The target was the bacterial UPF0250 protein PN36_04485, with the sequence: MNDEDIDLFDFPCEFSLKVMGKSADDFEVLIVKIVRRHCQDLGAVTTRSSKGGKYMSVTVAITAQSRIQLDALYTELSGHERVVMVL

The starting binder was a nanobody, numbered sequentially along its chain: EVQLLESGGGLVQAGDSLRLSCAASGRTFGNYAMGWFRQAPGKEREFVAAINWSFGNTYYADSVKGRFTISRDNAKNTVYLQMNSLKPEDTAIYYCAAIYGDVIDVEEGGGDNNYWGQGTQVTVSS

Computed backbone of the complex, before any changes:
């Protein structure tokens, strides 16, 4: 009951990182720059804007090598002032 | 499917505190986040706070930073929003969300692979 599925990651694994923030022309570049500090091999990068244009999300495909790597990546993204949420 | 039930809303005075709860039932496993959104009359639904269930990171809208705290009880599949120093501007219907997909279209309360509660009213009088 108390266990979460978060411990089911088998590394290395394919991981789809979703980063949301307020819309800006440089947001995708910002997110890709951060992710590249933690991950050598980036897959597809896609960007969506909200219907009203206030928000955008950047989805980055990565091959995650370890929980330590993911924790560090999420910590940096979550601490960034331009980032609203990371899934 | 996931079912979400909010509670804890009410009528309070400016400066008061309230604690909202959201209990999740049904399938709550996998990679997801839970959070709170709010909608005041005549305004679009806006993000308030969220916690990433997989990694534990918390996120807050600028308007509530330092006043609101999101937390969770994993054993009860429940997320909480502690709202301190409430202002009349915080008056809204507060919606709990379980977020498995993109939520960037939050203004309309929709989105594939996301689940929403029915909302709980918070009213802050001056």
């Amino acid at each position: 009951m108390n266990d979460e599925d978060i411990d089911l990651f088998d590394f290395p694994c394919e991981f789809s990182l979703k980063v949301m923030g307020k819309s800006a022309d440089d947001f995708e570049v910002l997110i890709v720059k951060i992710v590249r500090r933690h991950c050598q091999d980036l897959g597809a990068v896609t960007t969506r804007s909200s219907k009203g244009g206030k928000y955008m999300s950047v989805t980055v495909a990565i091959t995650a090598q370890s929980r330590i790597q993911l924790d560090a990546l999420y910590t940096e993204l979550s601490g960034h002032e331009r980032v609203v949420m990371v899934l | 499917e996931v079912q979400l039930l909010e509670s804890g809303g009410g009528l309070v005075q400016a400066g008061d505190s309230l604690r909202l709860s959201c209990a999740a039932s049904g399938r709550t496993f996998g990679n997801y986040a839970m959070g709170w959104f709010r909608q005041a009359p005549g305004k679009e639904r806006e993000f308030v706070a969220a916690i990433n269930w997989s990694f534990g990171n918390t996120y807050y809208a600028d308007s509530v930073k330092g006043r609101f705290t999101i937390s969770r009880d994993n054993a009860k599949n429940t997320v909480y929003l502690q709202m301190n120093s409430l202002k009349p501007e915080d008056t809204a219907i507060y919606y709990c969300a379980a977020i498995y997909g993109d939520v960037i279209d939050v203004e309309e309360g929709g989105g594939d692979n996301n689940y929403w509660g029915q909302g709980t009213q918070v009213t802050v009088s001056s």

The site spanned a strand surface of the target, including M20, R48, S57 and V84 to L87, a helix bearing R67, L70, Y74 and S78, and the loop from S50 to K54. The binder's CDR2 lay against the helix and the V84 to L87 segment, while CDR3 reached across the strands to the loop. All structures and outcomes described here were predicted by computation, and none was measured.

The first variant was N31P/E108M. In CDR1, N31 had grazed target F15 and L87, and in CDR3, E108 had formed a salt bridge with target K51. The prediction suggested poorer binding. M108 still lay against K51 but could not pair with its charge, P31 made no lasting contact, and binder S54 lost its backbone hydrogen bond to target R67. Either edit could have been responsible.

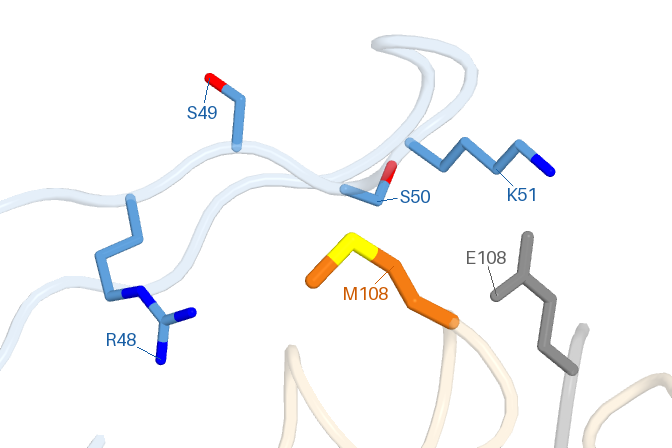
E108M near target R48 to K51, with the old binder overlaid on the new pose, the old side chain gray, the new one orange and target residues blue. These views use one predicted model apiece and draw its polar contacts as dashes; the text counts only contacts that most of the models share.

W53P/Y59E altered CDR2, where W53 had brushed target I6, and Y59 had hydrogen-bonded to target S78 and covered V84, M85 and V86. Predicted binding fell sharply. The pose shifted, P53 held no steady contact, and E59 touched only M85. A carboxylate probably suited this largely nonpolar patch poorly, although proline may also have distorted the loop.

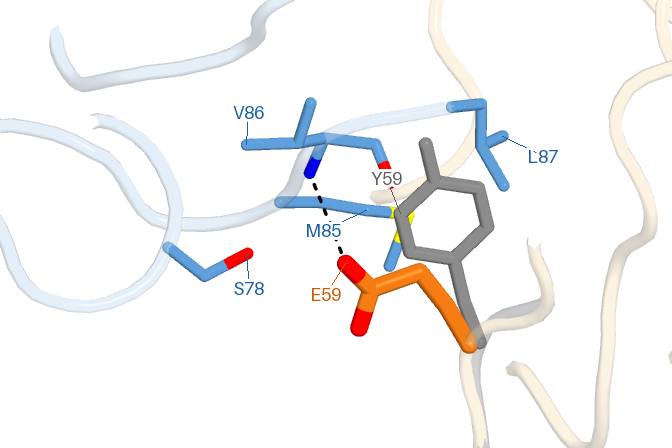
Y59E beside target S78 and M85 to L87, with the old binder overlaid on the new pose.

A33F enlarged a CDR1 residue that had only just reached target L87. The mutant's modelled binding was greatly diminished. F33 contacted target M85 and L87, but the binder moved, and its A50, N52 and N57 lost their holds on target M85, V86 and S78, respectively. The ring apparently needed more room than the original pose allowed.

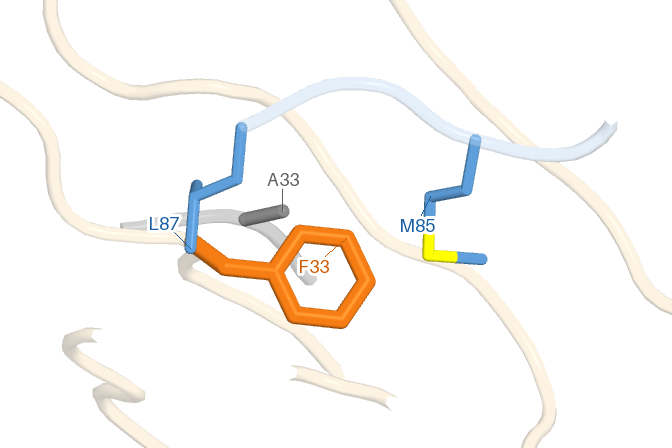
A33F beside target M85 and L87.

Y59W replaced the tyrosine spanning target S78 and V84 to V86 with a larger aromatic. With it in place, expected affinity was lower. W59 hydrogen-bonded to the V84 backbone but gave up S78, the pose shifted, and binder A50 left target M85. The indole's bulk may have cost more than its new bond supplied.

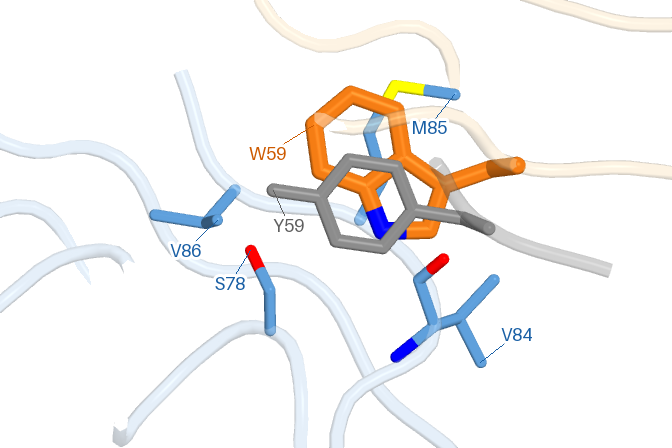
Y59W beside target S78 and V84 to V86.

N57T changed a CDR2 residue resting on target S78. The calculation indicated essentially unchanged binding. T57 reached target Y74 as well, while binder Y59 lost its hydrogen bond to S78 and binder I104 slipped from target S49 and S50. Gains and losses seemingly balanced, and the starting sequence remained the working design.

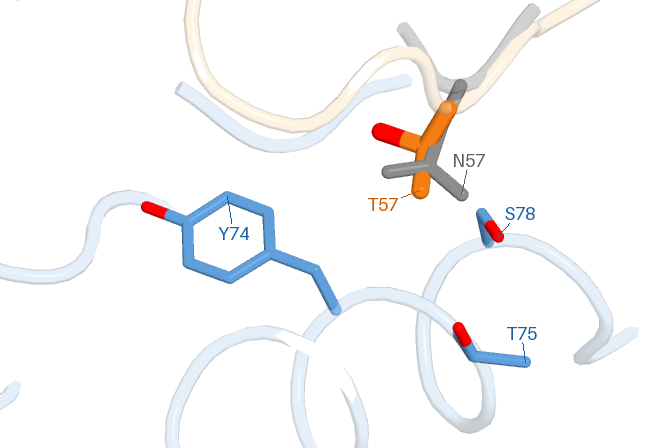
N57T beside target Y74, T75 and S78.

N52F replaced the CDR2 asparagine that hydrogen-bonded to the backbone of target V86. Predicted binding dropped steeply. No reliable pose emerged, so the contacts could not explain the result, though a bulky, wholly nonpolar ring may have fitted badly beside the target's backbone.

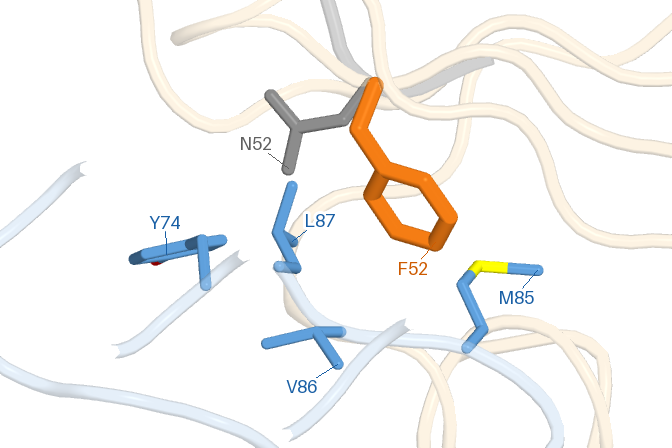
N52F near target Y74 and M85 to L87, with the variant overlaid on the earlier design's pose.

N52M/F55W changed the same asparagine together with CDR2's F55, which had nestled among target F15, R67, L70 and Y74. This mutant's computed binding was also much weaker. Again the binder could not be placed with confidence, and the effects of losing polarity at 52 and adding bulk at 55 could not be separated.

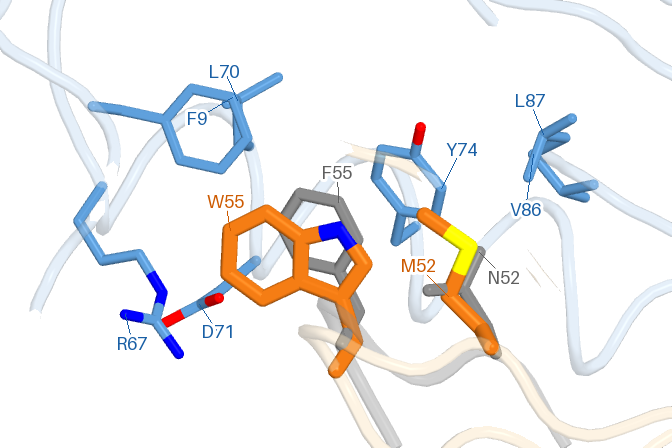
N52M/F55W with target F9, R67, L70, D71, Y74, V86 and L87.

Y32V/Y59W combined an edit to CDR1's Y32, at the edge of target L87, with another replacement of the tyrosine over target S78 and V84 to V86. With both present, expected affinity was lower. V32 remained marginal, and W59 again traded S78 for a hydrogen bond to the V84 backbone. Since Y59W alone had behaved similarly, it probably accounted for the decline.

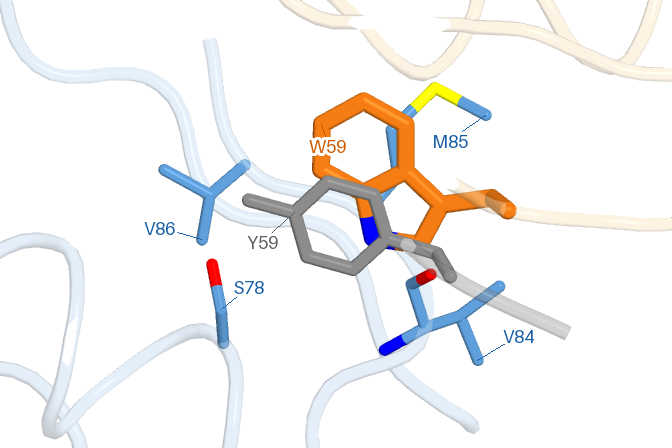
Y59W beside target S78 and V84 to V86.

N52H put an imidazole in place of the amide bonded to the target V86 backbone. The prediction suggested better binding. That bond disappeared, but H52 settled against target Y74 and L87, and binder N57 gained Y74 and took over the S78 hydrogen bond from binder Y59. Histidine, smaller and more polar than phenylalanine, plausibly offered a packing surface that this position could accommodate. The variant became the working design.

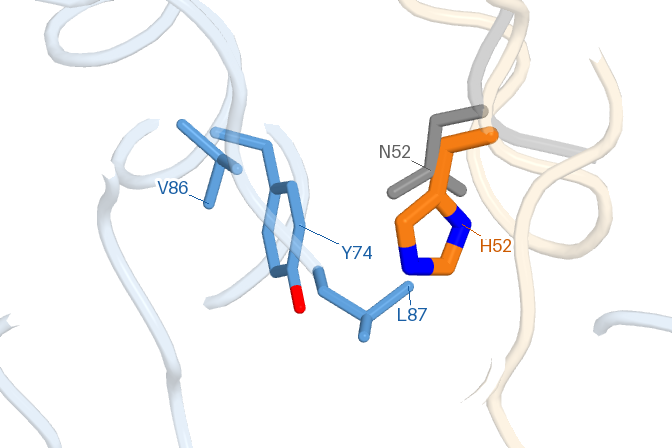
N52H beside target Y74, V86 and L87.

Y100K/I104V altered CDR3, where Y100 had skimmed target L87 and I104 had lain among target M20, R48 to S50 and Y55 to S57. Modelled binding went down substantially. K100 formed a salt bridge with target E4, but V104 no longer reached M20 or Y55, and binder D105 lost its hydrogen bond to the target K51 backbone. The shorter side chain may have underfilled the hollow, although the lysine could have contributed.

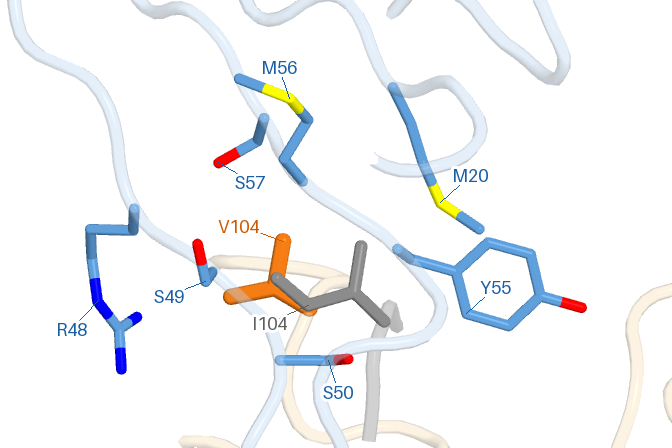
I104V among target M20, R48 to S50 and Y55 to S57.

Y59I put a branched aliphatic residue where tyrosine had covered target S78 and V84 to V86. The mutant's predicted binding was severely reduced. I59 retained only V84 and M85, and binder I99 and V103 both lost M85. Hydrophobicity alone evidently did not replace the ring's reach.

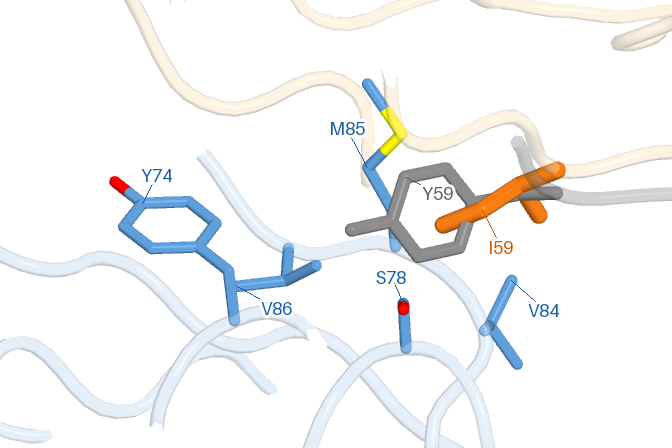
Y59I with target Y74, S78 and V84 to V86.

I99A/G101D changed CDR3's I99, which had rested on target M85 and L87, and G101, which had lightly touched target K18 and L87. With these edits, expected affinity was far lower. No dependable pose was found, leaving the cause open between lost nonpolar surface and an added charge in place of a flexible glycine.

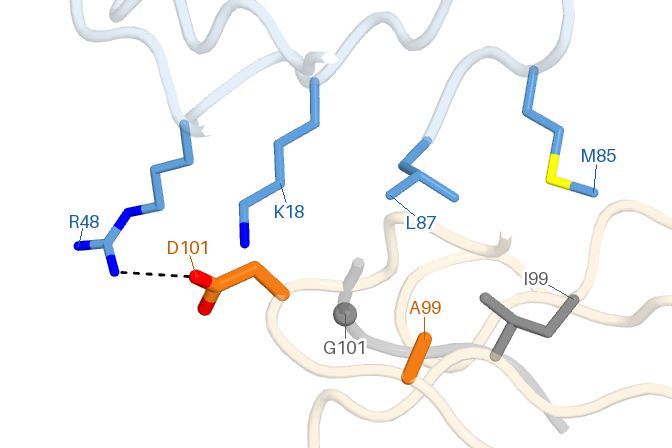
I99A/G101D with target K18, R48, M85 and L87.

W53M/N57Y replaced W53, marginally in contact with target I6, and N57, which had touched target Y74 and hydrogen-bonded to S78. The calculation pointed to poorer binding. M53 merely brushed target D5, while Y57 gained a hydrogen bond to target T75. However, binder H52 lost Y74, and binder S54 and F55 lost target R67. The larger residue at 57 may have displaced its CDR2 neighbours, though its effect was not isolated.

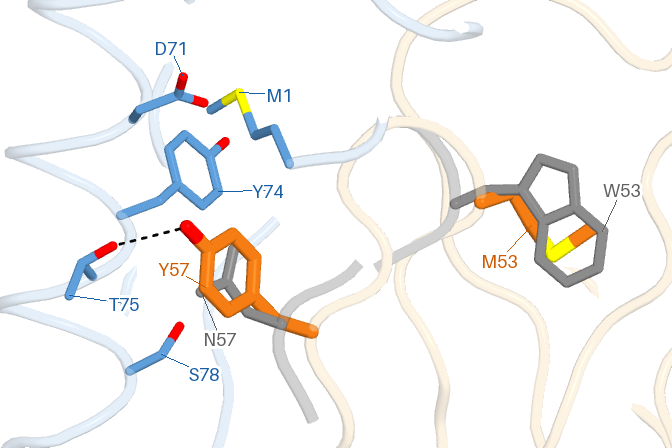
W53M/N57Y with target M1, D71, Y74, T75 and S78.

Y59L placed leucine over target S78 and V84 to V86, the tyrosine's partners. Predicted binding went down. L59 kept all but V84, and binder N57 no longer packed against S78. The decline was smaller than with isoleucine, perhaps because leucine still bridged helix and strand, but like the other replacements it covered only part of the tyrosine's footprint.

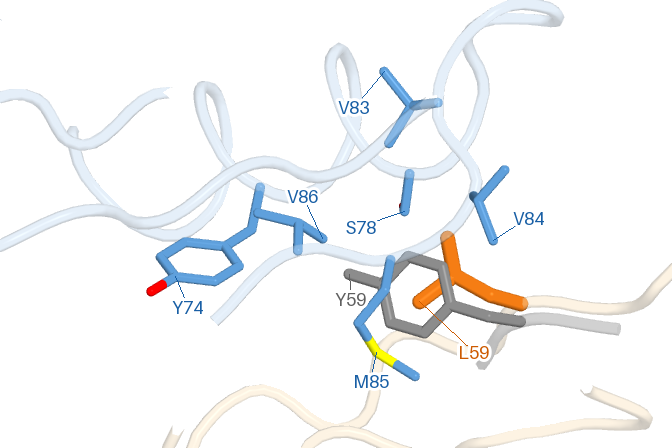
Y59L with target Y74, S78 and V83 to V86.

F29S/E107L changed a residue in CDR1 and another in CDR3, neither of which had made lasting contact with the target. The mutant's modelled binding was enhanced. S29 stayed away from the interface, whereas L107 lay against target Y55 and V84. Binder E108 exchanged its salt bridge to target K51 for hydrogen bonds to target S50 and the G52 backbone. The new nonpolar contact and the reseated glutamate were the likely explanation, although an indirect effect of F29S was not excluded. Both edits joined N52H in the working design.

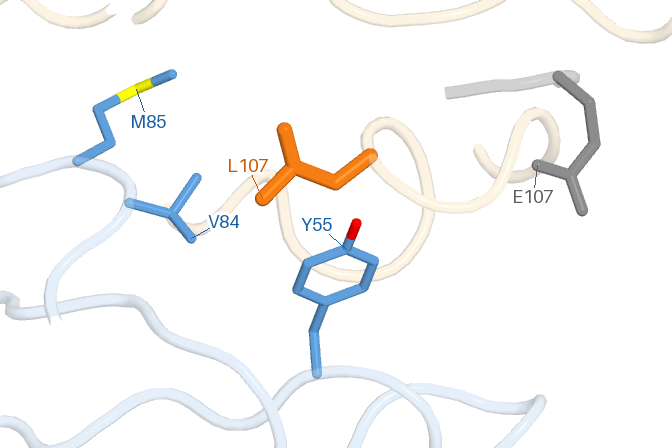
E107L beside target Y55, V84 and M85, with the old binder overlaid on the new pose.

Y59W/I104E replaced the tyrosine over target S78 and V84 to V86, and the isoleucine in the hollow lined by target M20, R48 and Y55. With both in the sequence, expected affinity was much lower. W59 again lacked S78. E104 formed a salt bridge with R48 and a hydrogen bond to target S57, but abandoned M20 and Y55, and binder D102 lost its own bond to S57. The glutamate may have competed with D102 while leaving nonpolar surface uncovered, adding to the cost already seen for tryptophan.

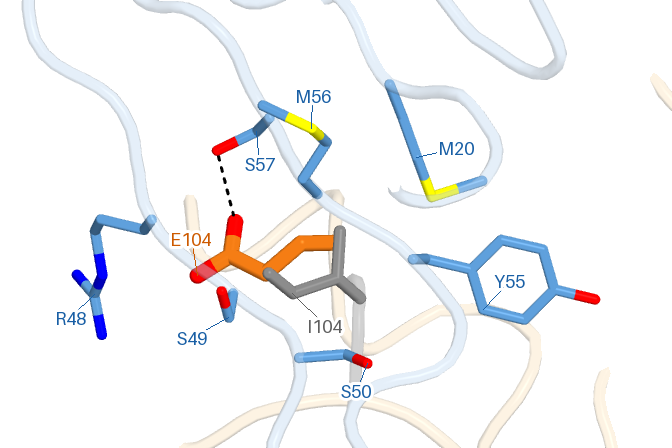
I104E among target M20, R48 to S50 and Y55 to S57.

Y32P/F55L changed Y32, on the fringe of target L87, and F55, by then surrounded by target F9, F15, R67, L70 and Y74. The prediction suggested far poorer binding. P32 packed against L87, but L55 kept only R67 and Y74. Leucine probably could not fill this aromatic pocket, though proline may also have disturbed CDR1.

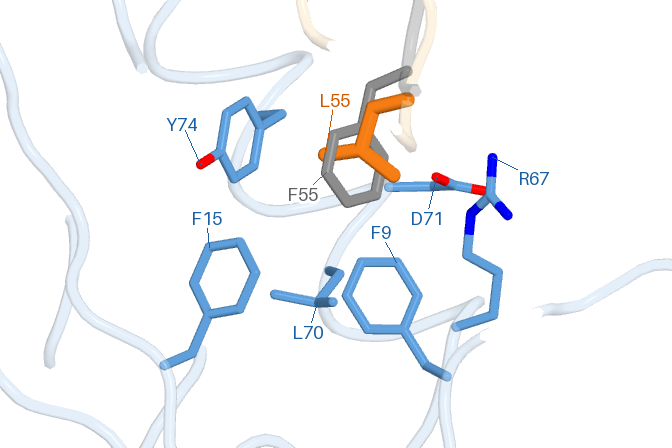
F55L with target F9, F15, R67, L70, D71 and Y74.

The best design overall carried F29S/N52H/E107L, had a confidently modelled interface and was predicted to bind far better than the start. Its sequence was: EVQLLESGGGLVQAGDSLRLSCAASGRTSGNYAMGWFRQAPGKEREFVAAIHWSFGNTYYADSVKGRFTISRDNAKNTVYLQMNSLKPEDTAIYYCAAIYGDVIDVLEGGGDNNYWGQGTQVTVSS

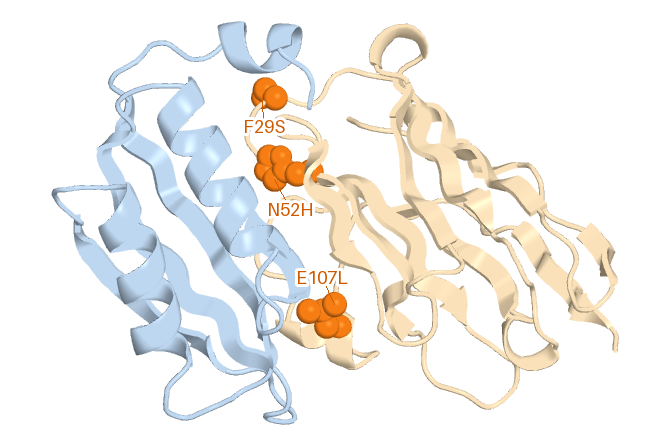
The final complex, with the target pale blue, the binder pale orange and the side chains that differ from the start shown as orange spheres.

Against this target, the predictions favored a CDR2 with phenylalanine at 55 in the pocket around target F15, L70 and Y74, histidine at 52 against target Y74 and L87, and tyrosine at 59 spanning target S78 and V84 to V86. A small polar residue suited binder position 57, and alanine was preferred to phenylalanine at 33. In CDR3, the favored designs had aliphatic side chains, with I99 and V103 on target M85, I104 reaching target M20 and Y55, and L107 against target Y55 and V84. Around these lay acidic residues, with binder D102 and D105 paired to target R48 and binder E108 hydrogen-bonded to the target's S50 to K54 loop, although several of these preferences were never tested singly. The predictions argued against replacing Y59, putting a bulky nonpolar residue at 52, and shrinking the main hydrophobic side chains or making them charged, even when the variant gained a salt bridge or hydrogen bond.